Biochemist: The target is ubiquitin-like small modifier protein 1 from Candidatus Binatus sp.: MSIAMVFHLPSALRRFAGDNEVVEMGLALDVRMTISDAFVMLGGDYPAIRQRVLDDQNNIRRHVNVFVNGENVRFMQGGQTQVSNDSEVWIYPALSGG

The starting nanobody, numbered sequentially along its chain, is: QVQLQESGGGLVQAGGSLRVSCAASGRSISDYAMAWFRQAPGKEREFLAAMFPLGSTDYGDSVRGRFTISRDYAKNSVDLQLDGLRPEDTAVYYCAAIDPRHATPFGDGKAYWGQGTQVTVSS

Predicted starting complex, target first:
């Protein structure tokens, strides 16, 4: 059956997720959404993580790198990059590179 | 609390089109992930389409290319355009809303459901 979308957190964000290195968002349906919408949905349980990744206009902040399945979304469709239940998402500060 | 009311169902011949609407009251549809499902007698409920708060969409495989989800902020509604209808599309069509602030997208106790609208497709 579908497994959860997995978000790998940098050390600076782990305190907002009970010191876990990984958080999961389980969807009851096998649906796809943009990575920006995924962070909006994740913000239901983890509002501080959403606030650190998305700005007030719901764009990924310039100092944050997001990788989906090993690829930096800046070289894909940015915030419009498609994700699904099986996607692995990695979040890094910009200085640690993409 | 958001309240949802579906409309626009009816009888249509195969190959025809219908537009079903989900009118929301109490809250703006922009606060929710909105989805359409259907259920025929003796069958499991089937996912048809979703629209997420920032506007991304997805469709179930059986309806991709034939059904189109859209939203109308002035009417506070989410519509599903049903094209190329077949007798197999006969079902009750349901609208659902999931508040992302409750962290349980689709299928948990935090979804708000409408009462459904019947779509019947004749040969």
């Amino acid at each position: 059956m579908s497994i959860a979308m997995v978000f790998h957190l940098p050390s600076a964000l782990r305190r907002f997720a009970g010191d876990n290195e990984v958080v999961e968002m389980g969807l009851a349906l096998d649906v796809r959404m943009t990575i920006s919408d995924a962070f909006v949905m994740l913000g239901g349980d983890y509002p501080a993580i959403r606030q650190r990744v998305l700005d007030d206009q719901n764009n990924i902040r310039r100092h944050v790198n997001v990788f989906v399945n090993g690829e930096n979304v800046r070289f894909m469709q940015g915030g419009q990059t498609q994700v699904s239940n099986d996607s692995e998402v990695w979040i890094y500060p910009a200085l640690s590179g993409g | 609390q958001v309240q949802l009311q579906e409309s626009g169902g009816g009888l249509v011949q195969a190959g025809g089109s219908l537009r079903v609407s989900c009118a929301a009251s109490g809250r703006s549809i922009s606060d929710y992930a909105m989805a359409w499902f259907r259920q025929a007698p003796g069958k499991e409920r089937e996912f048809l389409a979703a629209m997420f708060p920032l506007g991304s969409t997805d469709y179930g495989d059986s309806v991709r290319g034939r059904f189109t989800i859209s939203r109308d902020y002035a009417k506070n509604s989410v519509d599903l355009q049903l094209d190329g209808l077949r007798p197999e599309d006969t079902a009750v069509y349901y609208c659902a809303a999931i508040d992302p602030r409750h962290a349980t997208p689709f299928g948990d106790g935090k979804a708000y459901w409408g009462q459904g609208t019947q779509v019947t497709v004749s040969s």

Structural biologist: All the structures and binding outcomes here are computed predictions, not measurements.

Biochemist: The first candidate has glutamine in place of Ser56, a CDR2 residue that touches the target's Met33 and hydrogen-bonds to its Thr34 and Asp37. Tell me whether that leaves binding better or worse.

Structural biologist: Far worse, by prediction. No reliable pose emerges, so I can only infer that glutamine is too long for serine's close-range bonds.

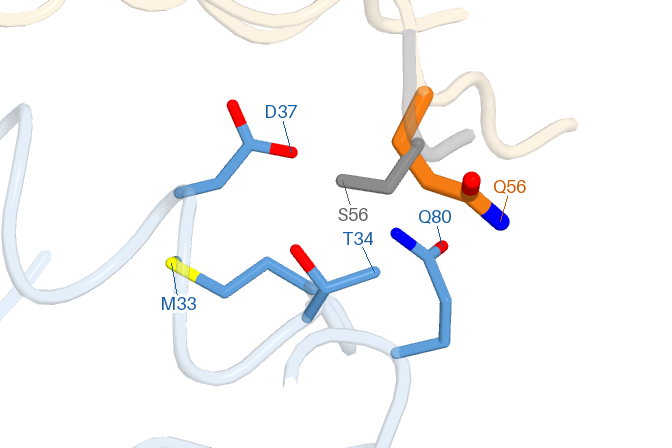
Glutamine in place of Ser56 near target Met33, Thr34 and Asp37, with the old side chain gray, the new one orange and target residues blue. Only one of the repeated predictions is pictured each time, with dashes for its possible hydrogen bonds; only those that persist from model to model count as bonds in the text.

Biochemist: The binder's Phe52 lies against target Val31, Met33, Asp37 and Met41. With tyrosine in its place, can the candidate out-bind the parent?

Structural biologist: No, it is predicted to fall far short. Tyrosine keeps the other contacts but loses Met41. Its added hydroxyl probably fits poorly in this largely nonpolar patch.

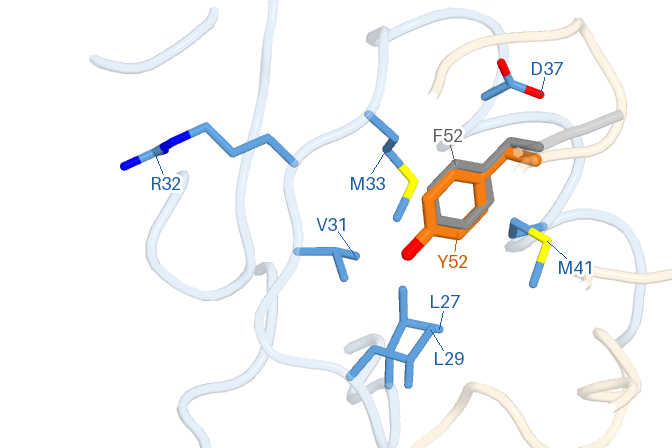
Tyrosine in place of Phe52, among target Val31, Met33, Asp37 and Met41.

Biochemist: Next come valine in place of Ile29, which has no stable target contact, and proline in place of Phe106, which touches target Leu29. Would this candidate bind better or worse?

Structural biologist: Better, in the model, so it becomes the parent. Neither new residue holds a steady contact, but the binder's Thr104 now meets target Met25 and Tyr46. Proline may reshape CDR3, though neither mutation can be credited alone.

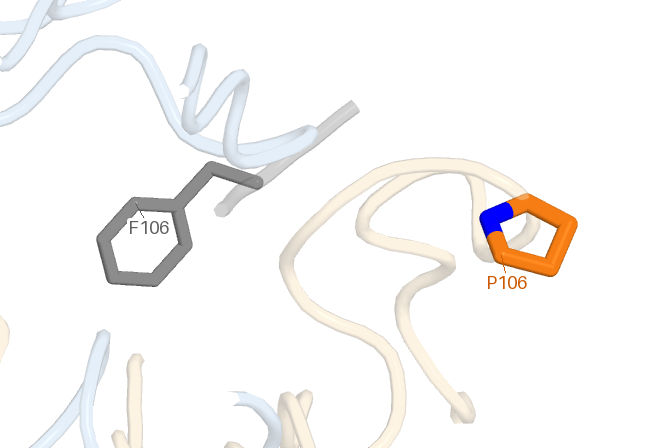
Proline in place of Phe106, with the old binder overlaid on the new pose and no target residue near enough to draw.

Biochemist: In CDR3, Ala103 touches target Met25. Tell me how valine in its place compares with this new parent.

Structural biologist: Predicted binding is better, and valine is carried forward. It keeps the Met25 contact and adds a backbone-to-backbone hydrogen bond with target Gly26. Branched valine favors an extended backbone, which may encourage that pairing.

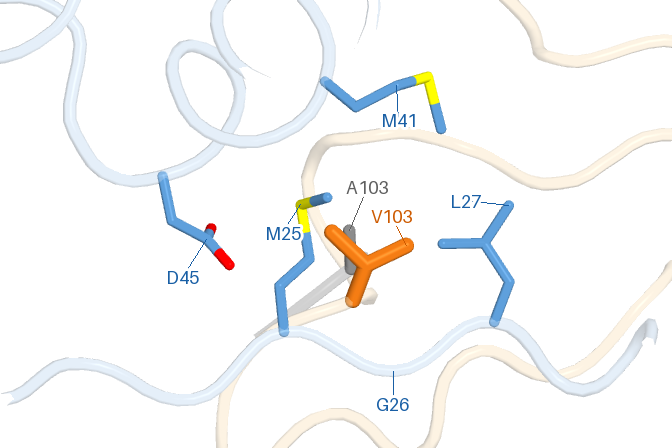
Valine in place of Ala103, beside target Met25, Gly26 and Leu27.

Biochemist: The binder's Ser56 still hydrogen-bonds to target Thr34 and Asp37. Can threonine in its place beat the parent?

Structural biologist: No, it is expected to bind worse. Threonine keeps a bond to Asp37 but loses Thr34, and the binder's Leu54 also lets go of Asp37. The extra methyl group seems to crowd this turn, and new CDR3 contacts do not compensate.

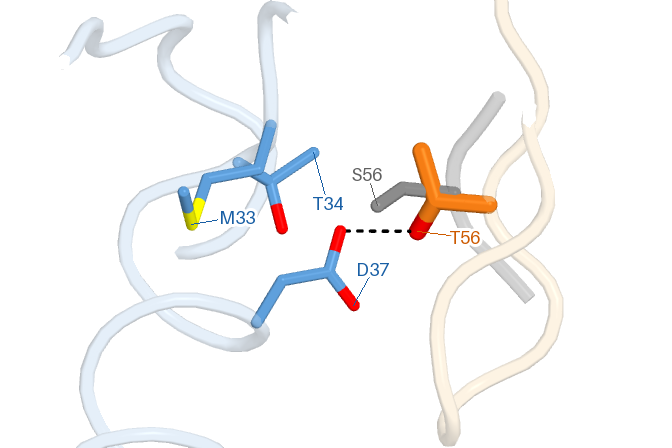
Threonine in place of Ser56, beside target Met33, Thr34 and Asp37.

Biochemist: Would alanine in place of Pro100, a CDR3 residue resting on target Met41, bind better or worse?

Structural biologist: Worse than the parent, by prediction. Alanine still touches Met41, and the loop even gains contacts elsewhere, so contacts don't explain the drop. Perhaps proline's rigidity helps hold the loop in shape.

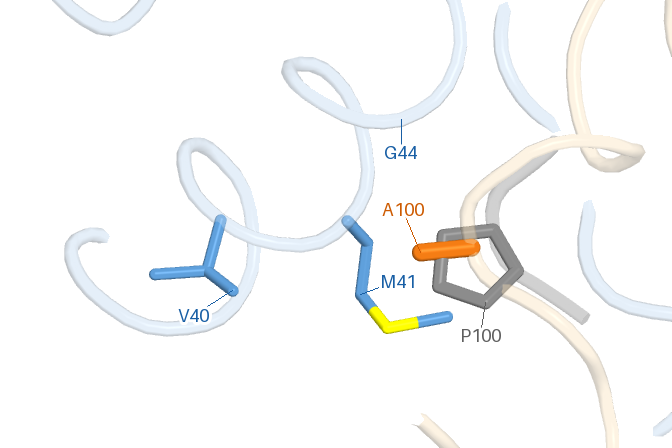
Alanine in place of Pro100, near target Val40, Met41 and Gly44.

Biochemist: Pro53 in CDR2 sits against Val40 and Met41 on the target's helix. Tell me whether asparagine in its place helps or hurts.

Structural biologist: It hurts predicted binding badly. Asparagine keeps Val40 and gains a backbone hydrogen bond to target Asp37, but loses Met41, while the binder's Phe52 and Ser56 also shed some packing. A flexible polar residue is probably a poor substitute for a rigid nonpolar ring here.

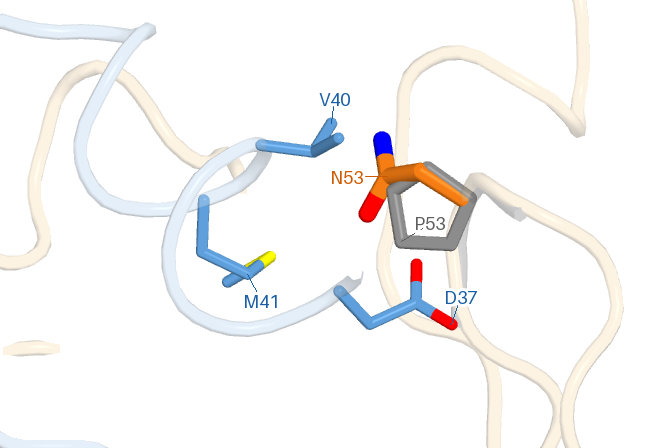
Asparagine in place of Pro53, facing target Asp37, Val40 and Met41.

Biochemist: Now take valine in place of Pro100, which touches target Met41, with isoleucine in place of Val103, which touches target Met25 and bonds to Gly26. Can that out-bind the parent?

Structural biologist: No, it falls short in the model. Val100 retains Met41, and Ile103 reaches target Met25, Leu27 and Met41, but the backbone bond to Gly26 disappears. Losing that bond or the proline could be responsible; the pair doesn't separate them.

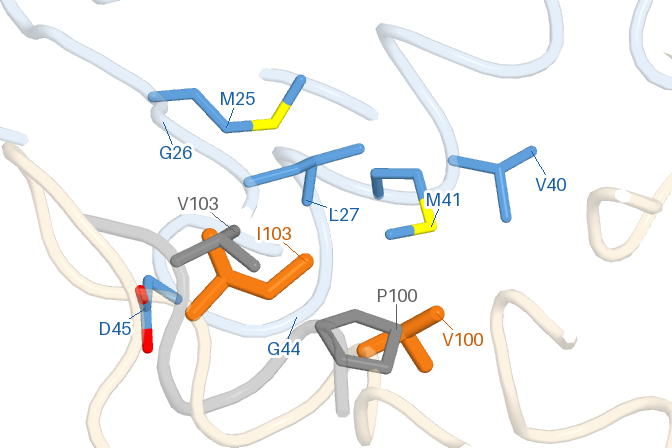
Valine in place of Pro100 and isoleucine in place of Val103, near target Met25, Gly26, Leu27 and Met41.

Biochemist: Ala50 in CDR2 only grazes target Val31. Would valine in its place bind better or worse?

Structural biologist: Better, by prediction, and this becomes the parent. Val50 settles against Val31, and the binder's Phe47 gains target Leu29, although its Ile98 loses target Leu27. The larger nonpolar side chain likely fills space that alanine leaves empty beside this target loop.

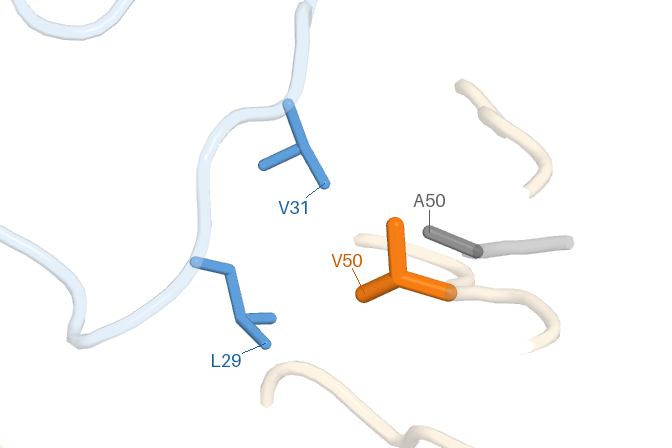
Valine in place of Ala50, beside target Leu29 and Val31.

Biochemist: Tell me how alanine in place of Gly55, a CDR2 residue just brushing target Asp37, affects binding.

Structural biologist: Predicted binding looks about equal, so the parent stays. Alanine also only brushes Asp37, and the binder's Val103 loses target Leu27. The added methyl group apparently finds little to engage.

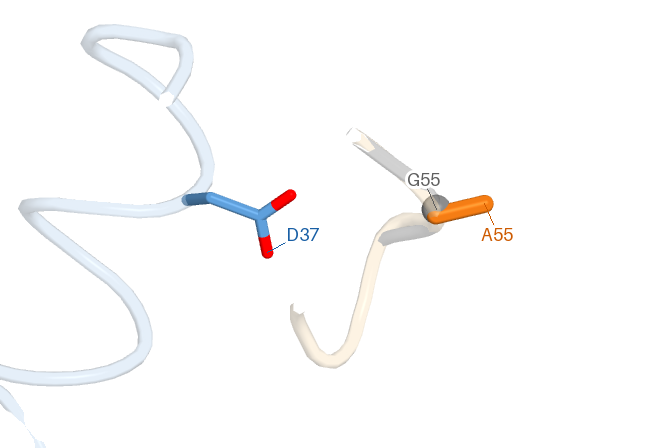
Alanine in place of Gly55, near target Asp37.

Biochemist: Asp108 in CDR3 hardly reaches target Met1. Can phenylalanine in its place out-bind the parent?

Structural biologist: No, the prediction is a tie, and aspartate stays. The ring lies against target Ser2, Ala4, Met25 and Gly26, and the binder's Val103 gains target Met41. Why those additions bring no advantage isn't clear from the contacts.

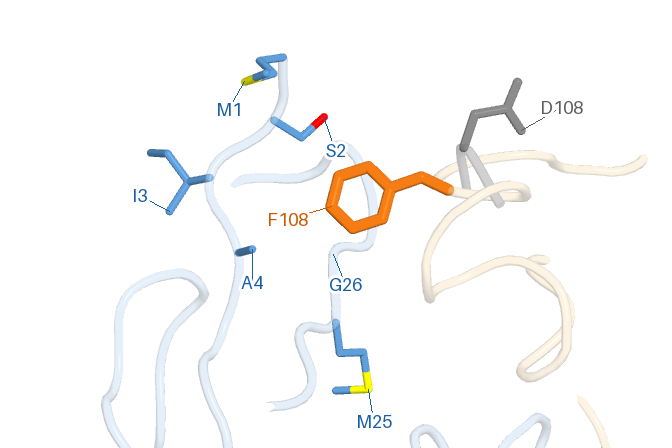
Phenylalanine in place of Asp108, near target Met1, Ser2, Ala4, Met25 and Gly26.

Biochemist: Consider histidine in place of Phe52 with methionine in place of Asp58. The phenylalanine touches target Leu27, Val31, Met33, Asp37 and Met41; the aspartate touches Val31 and bonds to the backbone of target Arg32. Better or worse?

Structural biologist: Far worse in the model, and the pose shifts. His52 bonds to Arg32's backbone but loses Leu27, Val31 and Met41. Met58 lies along target Arg32 to Thr34 without aspartate's hydrogen bond, and the binder's Phe47 and Leu54 lose contacts too. A polar ring probably suits this patch poorly, though either mutation may contribute.

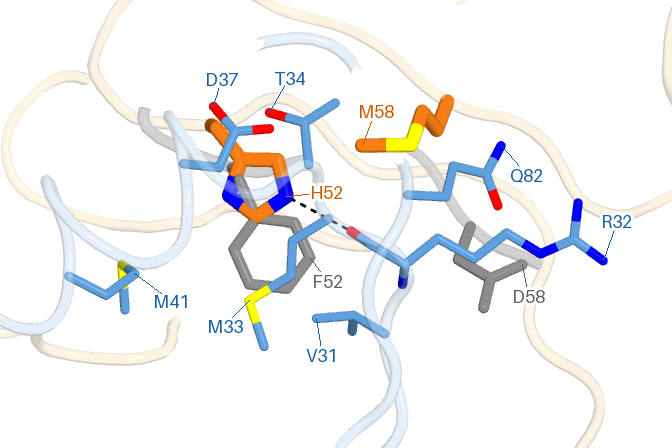
Histidine in place of Phe52 and methionine in place of Asp58, near target Val31, Arg32, Met33, Thr34, Asp37 and Met41.

Biochemist: Pro105 in CDR3 skims target Glu24. Tell me whether arginine in its place leaves binding better or worse.

Structural biologist: Neither; computed binding is about the same, so proline remains. Arginine makes a salt bridge and a backbone hydrogen bond with Glu24, and also bonds to target Ser2. The cost of stripping water from these groups and ordering a long side chain may cancel the gain.

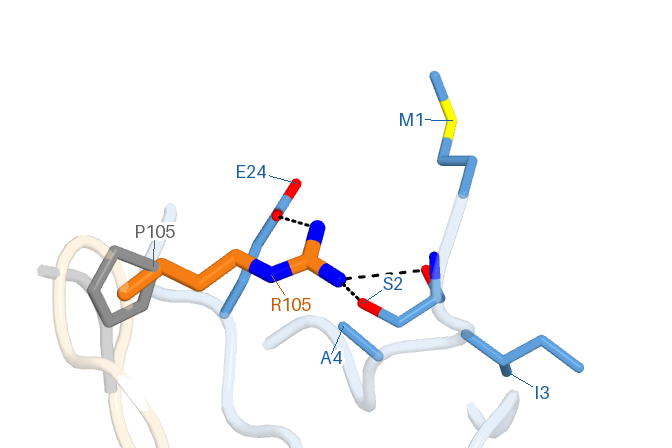
Arginine in place of Pro105, near target Ser2 and Glu24.

Biochemist: The binder's Thr104 nestles against target Met25 and Tyr46 and hydrogen-bonds to Asp45. Can proline in its place beat the parent?

Structural biologist: No, it is predicted to bind worse. Proline makes no lasting contact, and neighboring Val103 loses both target Met25 and its bond to Gly26. Proline lacks the hydroxyl and restricts the backbone, which probably pulls this stretch out of position.

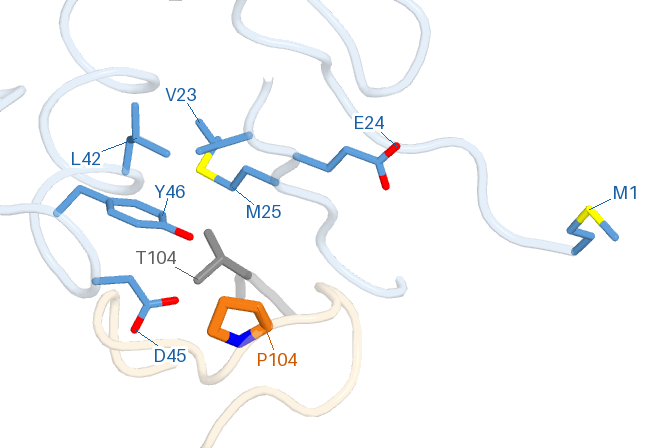
Proline in place of Thr104, near target Met25, Asp45 and Tyr46.

Biochemist: What about serine in place of Asp58, which touches target Val31 and bonds to Arg32, with leucine in place of Asp108, which grazes target Met1? Would that bind better or worse?

Structural biologist: Worse than the parent, by prediction. Ser58 keeps Val31 but loses the bond to Arg32's backbone, while Leu108 meets target Met1 and Gly26. I suspect the lost bond, since position 108 tolerates phenylalanine, but neither mutation appears alone.

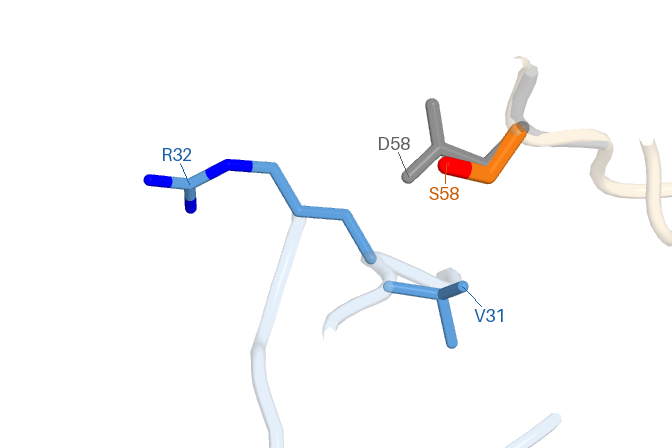
Serine in place of Asp58, beside target Val31 and Arg32.

Biochemist: Tell me how glutamate in place of Pro53, the residue resting on target Val40 and Met41, compares with the parent.

Structural biologist: Its expected binding is far worse. Like asparagine, it gains a backbone bond to target Asp37 and loses Met41. It also brings a negative charge near Asp37. Repulsion may add to the damage, but neutral asparagine fares badly too, so losing proline's shape is the likelier common cause.

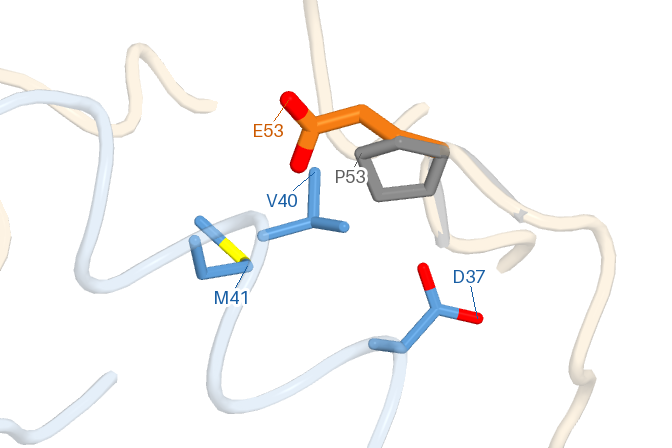
Glutamate in place of Pro53, facing target Asp37, Val40 and Met41.

Biochemist: Gly109 in CDR3 has no consistent contact with the target. Can serine in its place out-bind the parent?

Structural biologist: No, they tie in the model, and glycine stays. Serine only brushes target Ala28, probably too lightly to matter.

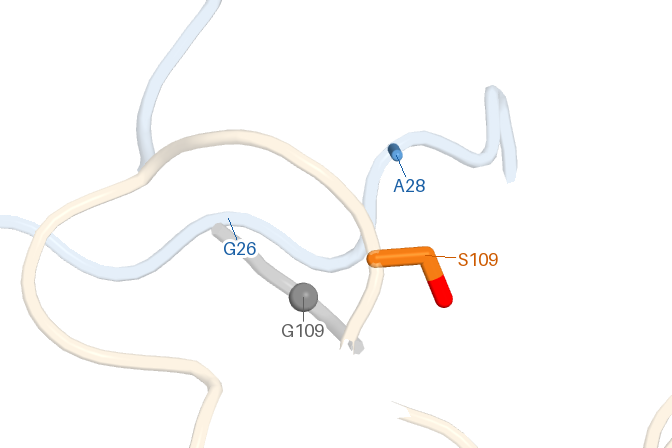
Serine in place of Gly109, near target Gly26 and Ala28.

Biochemist: Which design comes out best overall?

Structural biologist: The one with valine in place of each of Ile29, Ala50 and Ala103, and proline in place of Phe106. It is predicted to bind far better than the start, with a confidently modelled interface. Its sequence is: QVQLQESGGGLVQAGGSLRVSCAASGRSVSDYAMAWFRQAPGKEREFLAVMFPLGSTDYGDSVRGRFTISRDYAKNSVDLQLDGLRPEDTAVYYCAAIDPRHVTPPGDGKAYWGQGTQVTVSS

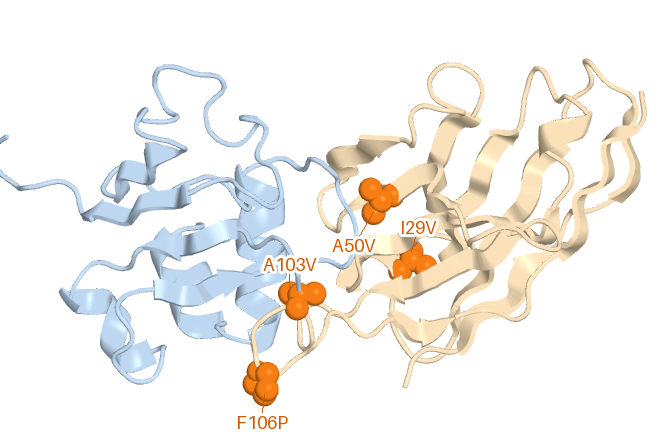
The whole final complex, with the target pale blue, the binder pale orange and side chains that differ from the start as orange spheres.

Biochemist: So what does this target want from a binder?

Structural biologist: The predictions favor a closely fitted CDR2 against the target's Leu27 to Thr34 loop and the helix bearing Asp37, Val40 and Met41. On the binder, that means nonpolar packing from Val50, Phe52, Pro53 and Leu54, backed by framework Phe37 and Phe47. Small Ser56 supplies hydrogen bonds to target Thr34 and Asp37, and the binder's Asp58 probably helps by bonding to the backbone of target Arg32.

In CDR3, they favor proline at 100, valine at 103 with its backbone paired to target Gly26, and threonine at 104 against target Met25, Asp45 and Tyr46. They disfavor a more polar ring at binder position 52, polar replacements for Pro53, extra bulk at 56 and proline at 104. Added contacts at 105 and 108 bring no clear predicted gain, so the better prospect is to fill small nonpolar gaps while preserving the existing hydrogen bonds.